Student: Which surface of the target does this binder cover? The target is a DUF4442 domain-containing protein from Actinomycetota, and the binder is a nanobody. I have both starting sequences, with residues numbered by simply counting along each chain.

Target sequence: MPNVDFDAIAKGMAMAVPFVGYLGIEIEEISAGEATVVLPRRNELTNHVGSQHAGALFTVAETASGAAFVAAFAVRMGDVTPLARSAEIEFLKIASGAITASAKLGVDAAEALAILDAEGKVEFPCEVELSDKSGTVVATATVGWHVRLKDPSPV

Starting binder: QVQLQESGGGLVQAGGSLRLSCAASGIIFDDFRVAWYRQTPGKQRERIAIIYLSGKIKYVDSVKGRFTISRDDAKNTMYLQMNSLIPEDTAVYYCNLGRRRGGGPEEFWGRGTQVTVSS

Predicted complex (target, then binder):
Amino acid sequence: MPNVDFDAIAKGMAMAVPFVGYLGIEIEEISAGEATVVLPRRNELTNHVGSQHAGALFTVAETASGAAFVAAFAVRMGDVTPLARSAEIEFLKIASGAITASAKLGVDAAEALAILDAEGKVEFPCEVELSDKSGTVVATATVGWHVRLKDPSPV
Amino acid sequence: QVQLQESGGGLVQAGGSLRLSCAASGIIFDDFRVAWYRQTPGKQRERIAIIYLSGKIKYVDSVKGRFTISRDDAKNTMYLQMNSLIPEDTAVYYCNLGRRRGGGPEEFWGRGTQVTVSS
């Protein structure tokens, strides 16, 4: 991935998922198995007490997980059927202002690809930390990924 | 109507400094990423500095350590402090605001200010 175009990936993800674009979510950094994605502060995204809505927090976490996955599997996306089979989020503190979701696959990207090639499938978590501008962790999320090689058609 | 106005450009000798400003009217900065671009004739416009929504700052290598981007959201103004200027910094400099909305990316550009660095 030496020539990863960060802007092109961000644009492609926004076009693929209209809800992500609607929330104004932006990808700041992306590399194999890691992503930094930001949820802006807007009045439309606040909850009844004026902090970030829980659904928006989950969406930015899910988006960050997807970006980390796409970056890790970029050269193999045509060969695989990916599935985010589970997700959980824990809200730890009031989430005020812009919120940064930092996602990391719970497995080395090269290792995950090797397992996929050897076994035809691989499973791994993606861990996401959500923090405010001060660096305080306000929420955490875990997304469970299941990735399989596409079946060749039997002849 | 959104307007971006750059100021502070001009002619300076190599080794000198300039401070660029970009003031916005008709819009509030706070949910925008802000950036400075520069362009020489016949070449593509290059992003040289950015402040992301997270507050993280990045520079291209050719200006790192010499240029500093900043913003003052209370004044709807962004800045570029340019030190240790070299002739290769000669370009038109543009400020840029960017964000995403439901209808897609939203961007605003200043008109540009010329910076000329003489040897």
């Amino acid at each position: 991935m030496p020539n990863v175009d960060f802007d092109a990936i961000a644009k492609g993800m926004a076009m693929a998922v209209p809800f992500v674009g609607y929330l104004g979510i932006e990808i700041e950094e992306i590399s194999a198995g890691e992503a930094t994605v930001v949820l802006p502060r807007r009045n439309e995204l606040t909850n009844h007490v004026g902090s970030q809505h829980a659904g928006a927090l989950f969406t930015v976490a899910e988006t960050a997980s997807g970006a980390a996955f796409v970056a890790a599997f970029a050269v193999r996306m045509g060969d695989v059927t990916p599935l985010a089979r589970s997700a959980e989020i824990e809200f730890l503190k009031i989430a005020s202002g812009a919120i940064t979701a930092s996602a990391k696959l719970g497995v080395d990207a090269a290792e995950a690809l090797a397992i996929l090639d050897a076994e035809g499938k691989v499973e791994f978590p993606c861990e996401v930390e959500l923090s405010d501008k001060s660096g305080t962790v306000v929420a955490t999320a875990t997304v469970g990924w299941h990735v399989r090689l596409k079946d060749p058609s039997p002849v | 109507q959104v307007q971006l106005q750059e100021s502070g450009g001009g002619l300076v000798q190599a080794g000198g400094s300039l401070r660029l400003s970009c003031a916005a009217s008709g819009i509030i900065f706070d949910d925008f990423r802000v950036a400075w671009y520069r362009q020489t004739p016949g070449k593509q416009r290059e992003r040289i500095a950015i402040i992301y929504l997270s507050g993280k700052i990045k520079y291209v290598d050719s200006v790192k350590g010499r240029f500093t981007i900043s913003r003052d959201d209370a004044k709807n103004t962004m800045y570029l402090q340019m030190n240790s200027l070299i002739p290769e910094d000669t370009a038109v400099y543009y400020c840029n605001l960017g964000r995403r909305r439901g209808g897609g990316p939203e961007e605003f550009w200043g008109r540009g200010t010329q910076v000329t660095v003489s040897s």

Tutor: It covers a strongly charged patch. On the target, Glu26, Glu28 and Glu29 form an acidic strand, with Arg42 on a nearby loop and small residues, Ala14 and Gly24, beside them. The binder meets the glutamates with Arg33, Lys56, Lys58 and Ser54, and Arg42 with Asp31. Leu53 packs on target Glu26 and Val38, while Arg100 reaches the small residues. Structures and binding effects here are all computed; none has been measured.

Student: The first candidate carries four mutations: Leu53 to Glu, Ser54 to Asp, Arg100 to Phe and Arg101 to Tyr. What did the old residues do?

Tutor: Leu53 packs on target Glu26 and Val38. Ser54 hydrogen-bonds to Glu28 through both backbone and side chain. Arg100 packs on Ala14, Gly24 and Glu26, and its backbone bonds to Glu26 and Arg42. Arg101 lies against Arg42, a like charge. The predicted effect is strongly negative, so the reference stays. The model gives no reliable placement, so new contacts can't be read. Two added acids facing target glutamates probably repel, though the four changes can't be separated.

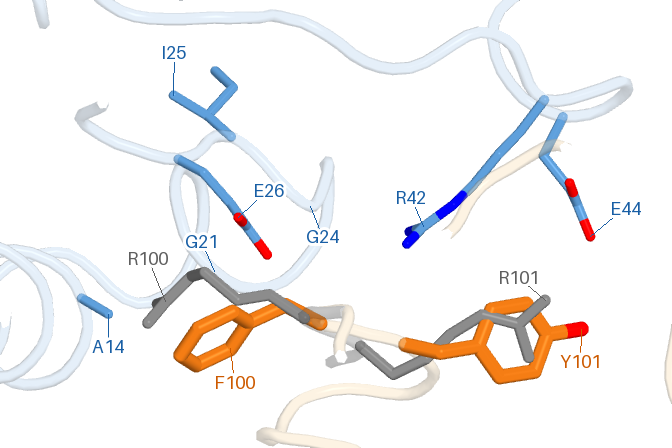
Arg100 to Phe and Arg101 to Tyr laid onto the earlier design's pose, old side chains gray, new ones orange, and target residues including Gly24, Glu26 and Arg42 blue. Dashes in these pictures mark polar contacts in a single prediction; the text goes by what most predictions agree on, which may be fewer bonds.

Student: Next, from the same reference: Arg33 to Lys, Tyr52 to Ile, Ser54 to Gly and Gly102 to Asp.

Tutor: Arg33 packs on and salt-bridges target Glu26, Tyr52 packs on Glu28, and Ser54 holds Glu28 as before. Gly102 only grazes Gly21 and Tyr22. This candidate has a negative predicted effect, and the reference is unchanged. Again the modelled pose is too uncertain to show new contacts. Glycine has no side chain to replace serine's bond to Glu28, which may be part of the loss.

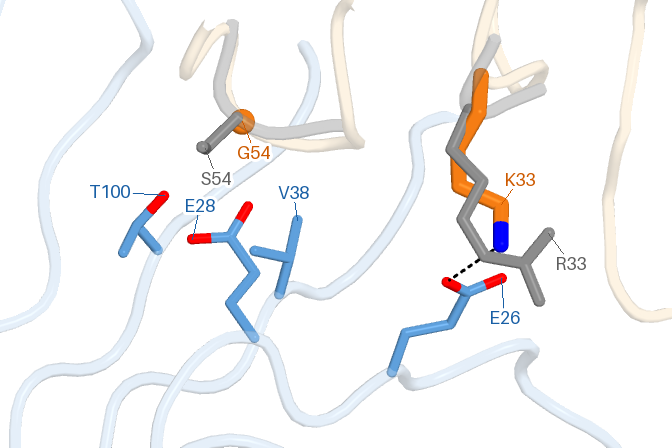
Ser54 to Gly and Arg33 to Lys, near target Glu26, Glu28, Val38 and Thr100.

Student: Then a pair: Ser54 to Thr and Arg100 to Glu.

Tutor: Ser54 has its two bonds to target Glu28. Arg100 has its packing on Ala14, Gly24 and Glu26, plus the backbone bonds. The predicted effect is negative, and by a wide margin; the reference stays. No dependable pose emerges. Glu100 would put a negative charge near target Glu26, a likely problem, but Thr54 came with it and may share the blame.

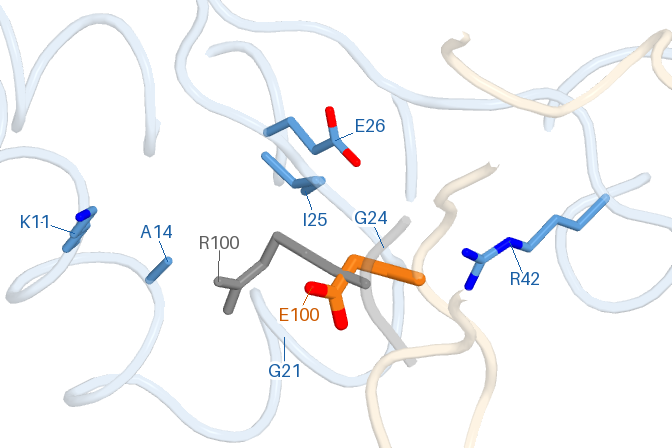
Arg100 to Glu, near target Ala14, Gly24, Glu26 and Arg42.

Student: What about Asp31 to Ala with Gly102 to Leu?

Tutor: Asp31 forms a salt bridge with target Arg42, and Gly102 sits loosely by Gly21 and Tyr22. Here the predicted effect is negative, and the reference is kept. The new contacts can't be trusted. Alanine cannot pair with Arg42, and leucine is much bulkier than glycine; either could matter, and the candidate doesn't say which.

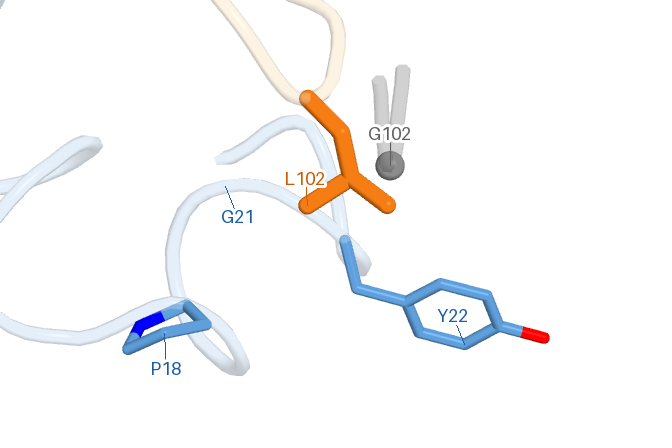
Gly102 to Leu, near target Pro18, Gly21 and Tyr22.

Student: Asp31 changes again in the next one, to Gln, together with Arg101 to His.

Tutor: The old pair both face target Arg42: Asp31 attracts it, while Arg101 packs on it despite the like charge. The predicted effect is neutral, so the reference stays. Gln31 now packs on Arg42 without a salt bridge, and His101 hardly meets it. Perhaps losing an attraction and easing a repulsion roughly cancel.

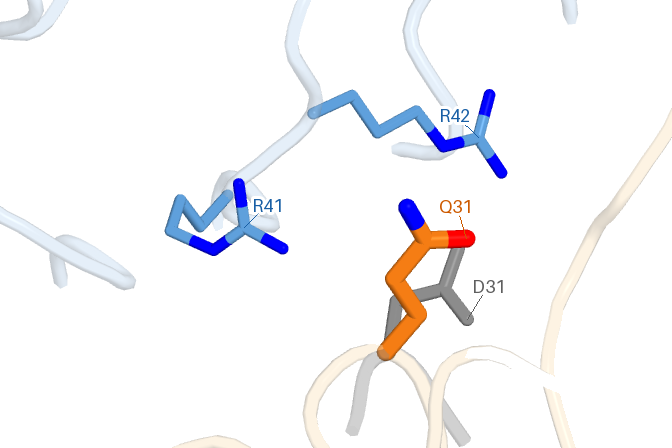
Asp31 to Gln, near target Arg41 and Arg42.

Student: And Tyr52 to Phe with Lys56 to Arg?

Tutor: Tyr52 packs on target Glu28, and Lys56 salt-bridges Glu29. Once more the predicted effect is neutral, and neither mutation is carried forward. Phe52 still packs on Glu28, while Arg56 pairs with both Glu28 and Glu29. These are conservative swaps: an aromatic ring and a positive charge both remain, which probably explains the small change.

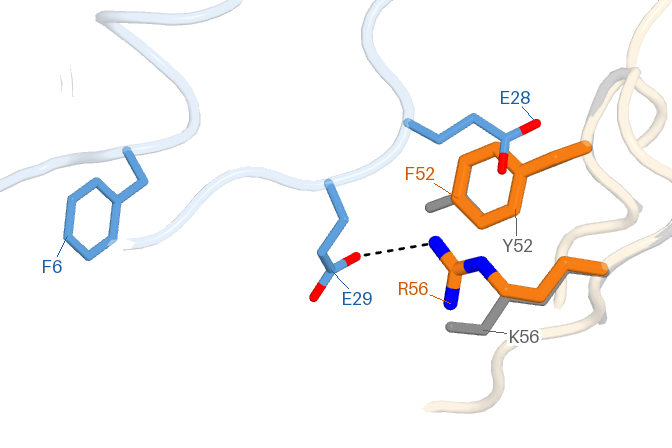
Lys56 to Arg and Tyr52 to Phe, near target Phe6, Glu28 and Glu29.

Student: Now four at once: Asp30 to Asn, Leu53 to Tyr, Gly98 to Trp and Arg100 to His.

Tutor: Asp30 lies near target Arg41, and Gly98 near Glu26, both with little contact. Leu53 packs on Glu26 and Val38; Arg100 has its packing and backbone bonds. The computed result is a strongly negative effect, leaving the reference in place. The pose is unreliable. Trp98 adds great bulk where glycine had none, a plausible cause among several.

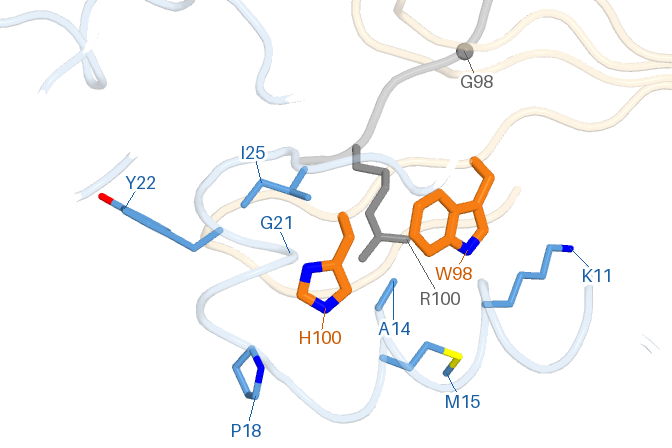
Arg100 to His and Gly98 to Trp, near target Ala14, Gly21, Tyr22 and Ile25.

Student: The next candidate has Asn96 to Arg and Arg101 to Tyr.

Tutor: Asn96 has no steady contact with the target, and Arg101 packs on the like-charged Arg42. The predicted effect is positive, and both mutations enter the reference. Arg96 still makes no steady contact. Tyr101 packs on target Arg42 and hydrogen-bonds to Glu44, so swapping a repelling charge for a polar aromatic is the likelier source of the gain. The same Tyr101 appeared in the first candidate, so the trouble there probably lay elsewhere.

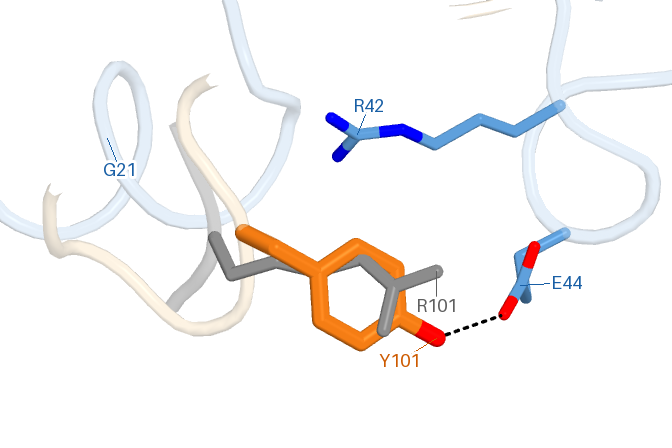
Arg101 to Tyr, near target Gly21, Arg42 and Glu44.

Student: From this new reference: Leu53 to Asn, Ser54 to Ala, Gly55 to Gln and Tyr101 to Ala.

Tutor: Leu53 packs on target Glu26 and Val38, with a backbone bond to Glu28. Ser54 bonds to Glu28, Gly55 is just within reach of Lys133, and Tyr101 has its contacts with Arg42 and Glu44. A large negative effect is predicted, and the reference holds. No new contact is dependable. Ala54 and Ala101 cannot make the old side-chain hydrogen bonds, which may contribute.

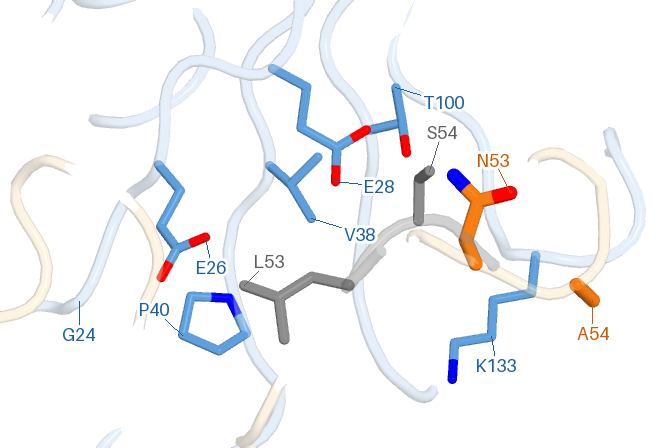
Leu53 to Asn and Ser54 to Ala laid onto the earlier design's pose, near target Glu26, Glu28, Val38 and Pro40.

Student: Next come Asp30 to Glu and Tyr52 to Leu.

Tutor: In the current reference Asp30 salt-bridges target Arg41, and Tyr52 packs on Glu28. The predicted effect is positive, and both mutations are carried forward. Glu30 keeps the salt bridge and also packs on Arg41; Leu52 still packs on Glu28. Asp31 shifts its salt bridge from Arg42 to Arg41. The longer acid at position 30 may help, but Leu52 isn't tested apart from it.

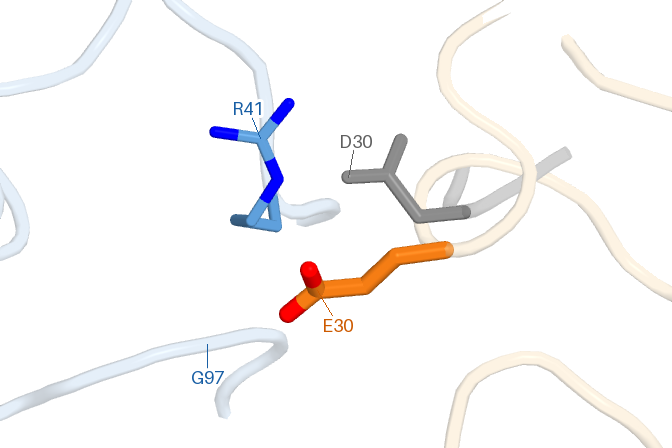
Asp30 to Glu, near target Arg41 and Gly97.

Student: Then Phe29 to Ile, Leu53 to Ile, Arg100 to Val and Glu106 to Gln.

Tutor: Phe29 and Glu106 have no steady target contact. Leu53 packs on target Glu26, Val38 and Pro40, with its backbone bond to Glu28. Arg100 packs on Ala14, Gly21, Gly24 and Glu26, and its side chain bonds to the backbone of Ala14 and Ile25. The predicted effect is strongly positive, and all four join the reference. Ile53 keeps the old contacts. Val100 packs on Ala10, Gly21, Gly24 and Glu26, with backbone bonds to Glu26 and Arg42. Elsewhere, Arg33 now packs on Phe6 and salt-bridges Asp7 as well as Glu26, and Asp31 returns to Arg42. A small nonpolar side chain probably suits the small residues around position 100, but credit remains shared.

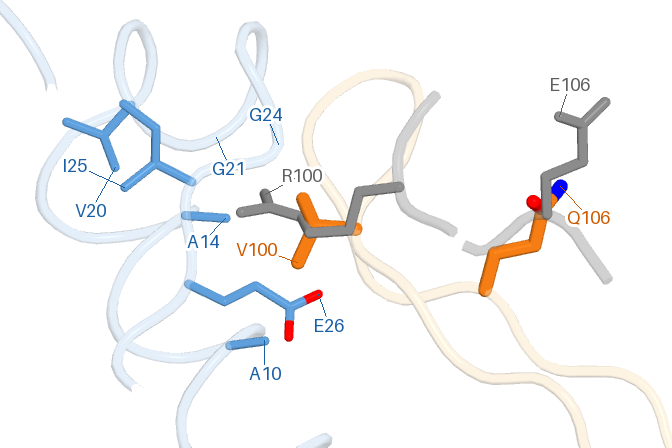
Arg100 to Val and Glu106 to Gln, near target Ala10, Ala14, Gly21, Gly24 and Glu26.

Student: What of Arg33 to Asn, Ser54 to Asp, Lys56 to Arg and Arg99 to Glu?

Tutor: Arg33 has those contacts with target Phe6, Asp7 and Glu26. Ser54 bonds to Glu28, Lys56 salt-bridges Glu29, and Arg99 sits near the like-charged Arg42. The predicted effect is negative and large; the reference stays. The pose can't be trusted. Asn33 gives up a positive charge facing two acids, and Asp54 adds a negative one near Glu28, so charge is a reasonable suspect.

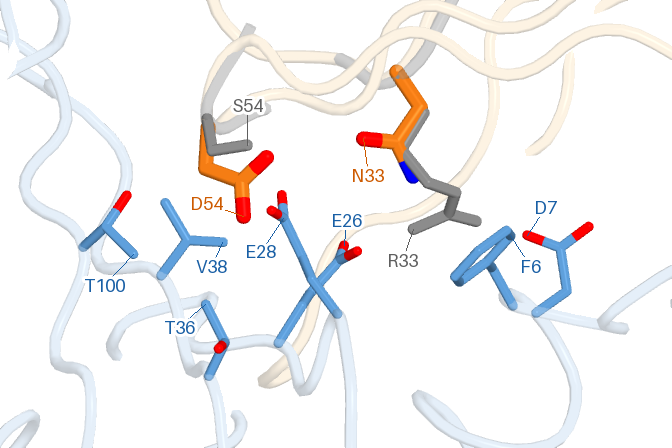
Arg33 to Asn and Ser54 to Asp laid onto the earlier design's pose, near target Phe6, Asp7, Glu26 and Glu28.

Student: And Ser54 to Thr with Arg96 to Tyr?

Tutor: Ser54 still bonds to target Glu28, and Arg96 now salt-bridges Asp7. Again we see a strongly negative predicted effect, and no change of reference. New contacts are unresolved. Tyr96 cannot replace the salt bridge to Asp7, which may be costly, though Thr54 is also present.

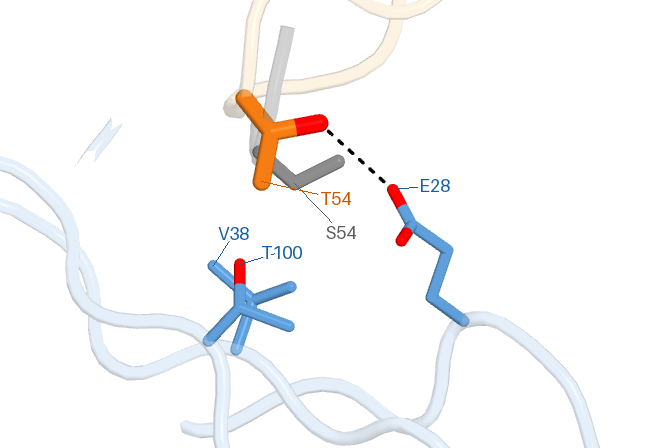
Ser54 to Thr, near target Glu28, Val38 and Thr100.

Student: Next, Ile50 to Glu and Tyr101 to Phe.

Tutor: Ile50 packs on target Phe6, while Tyr101 now touches Arg42 and Glu44 only lightly. The predicted effect is strongly negative, so the reference remains. Glu50 has no steady contact, and Phe101 packs on Arg42. Asp31 moves from Arg42 to Arg41, and Glu30 loses its packing there. A charged side chain is a poor match for Phe6, the likeliest reason given that Phe101 keeps a contact.

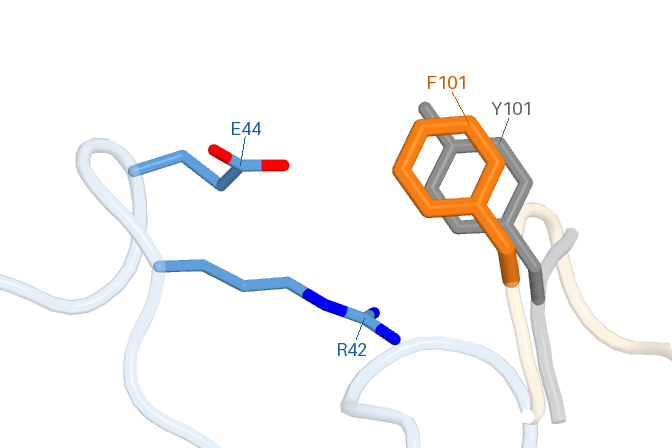
Tyr101 to Phe, near target Arg42 and Glu44.

Student: And Ile53 to Thr with Gly103 to Asn?

Tutor: Ile53 packs on target Glu26, Val38 and Pro40, with a backbone bond to Glu28; Gly103 brushes Ala14, Gly21 and Tyr22. The predicted effect is negative, and the reference stands. Thr53 gains a hydrogen bond to Glu26, and keeps its backbone bond and its packing on Val38 and Pro40. Asn103 has no steady contact. Threonine is less greasy than isoleucine, which may outweigh the added bond.

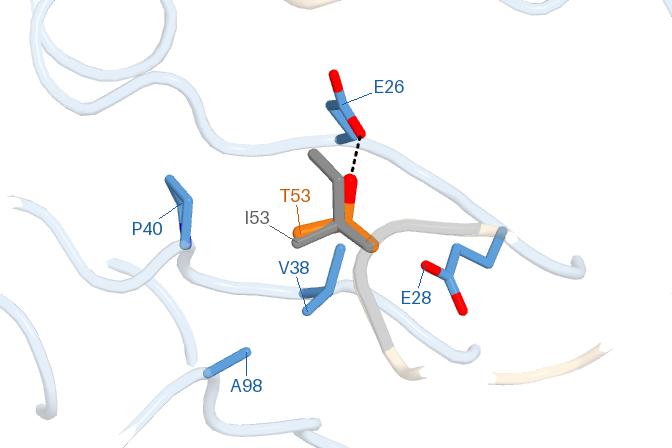
Ile53 to Thr, near target Glu26, Glu28, Val38 and Pro40.

Student: So which design ends up as the best?

Tutor: The reference set by the candidate with Ile53 and Val100, which also keeps Glu30, Leu52, Arg96 and Tyr101. Its predicted effect relative to the start is strongly positive.

Final binder: QVQLQESGGGLVQAGGSLRLSCAASGIIIEDFRVAWYRQTPGKQRERIAIILISGKIKYVDSVKGRFTISRDDAKNTMYLQMNSLIPEDTAVYYCRLGRVYGGGPQEFWGRGTQVTVSS

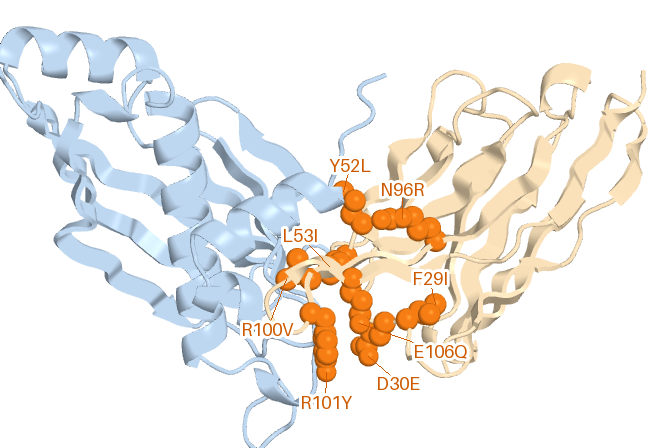
The whole final complex, target pale blue and binder pale orange, with side chains that differ from the start as orange spheres.

Student: What does this target want from a binder, then?

Tutor: The predictions favor matching its charges and filling its nonpolar spots. Opposite target Asp7, Glu26 and Glu29, keep positive side chains: Arg33, Arg96, and Lys56 or Arg56. Opposite Arg41 and Arg42, acids at 30 and 31 fit, though Gln31 cost nothing in its one pairing. Keep Ile50 on Phe6, and a branched nonpolar residue, Leu or Ile, at 53 beside Val38 and Pro40; Glu, Tyr, Asn and Thr there all came in losing candidates. At 100, small, nonpolar Val looks best beside Ala10, Gly21 and Gly24, whereas Phe, Glu and His sat in losing sets. Leave Ser54 alone: Asp, Gly, Thr and Ala all appeared in negative candidates. At 101, Tyr looks better than Arg. Above all, avoid placing new acids against the glutamates or a charge on Phe6. Since mutations were always tested together, treat each of these as a lean, not a proof.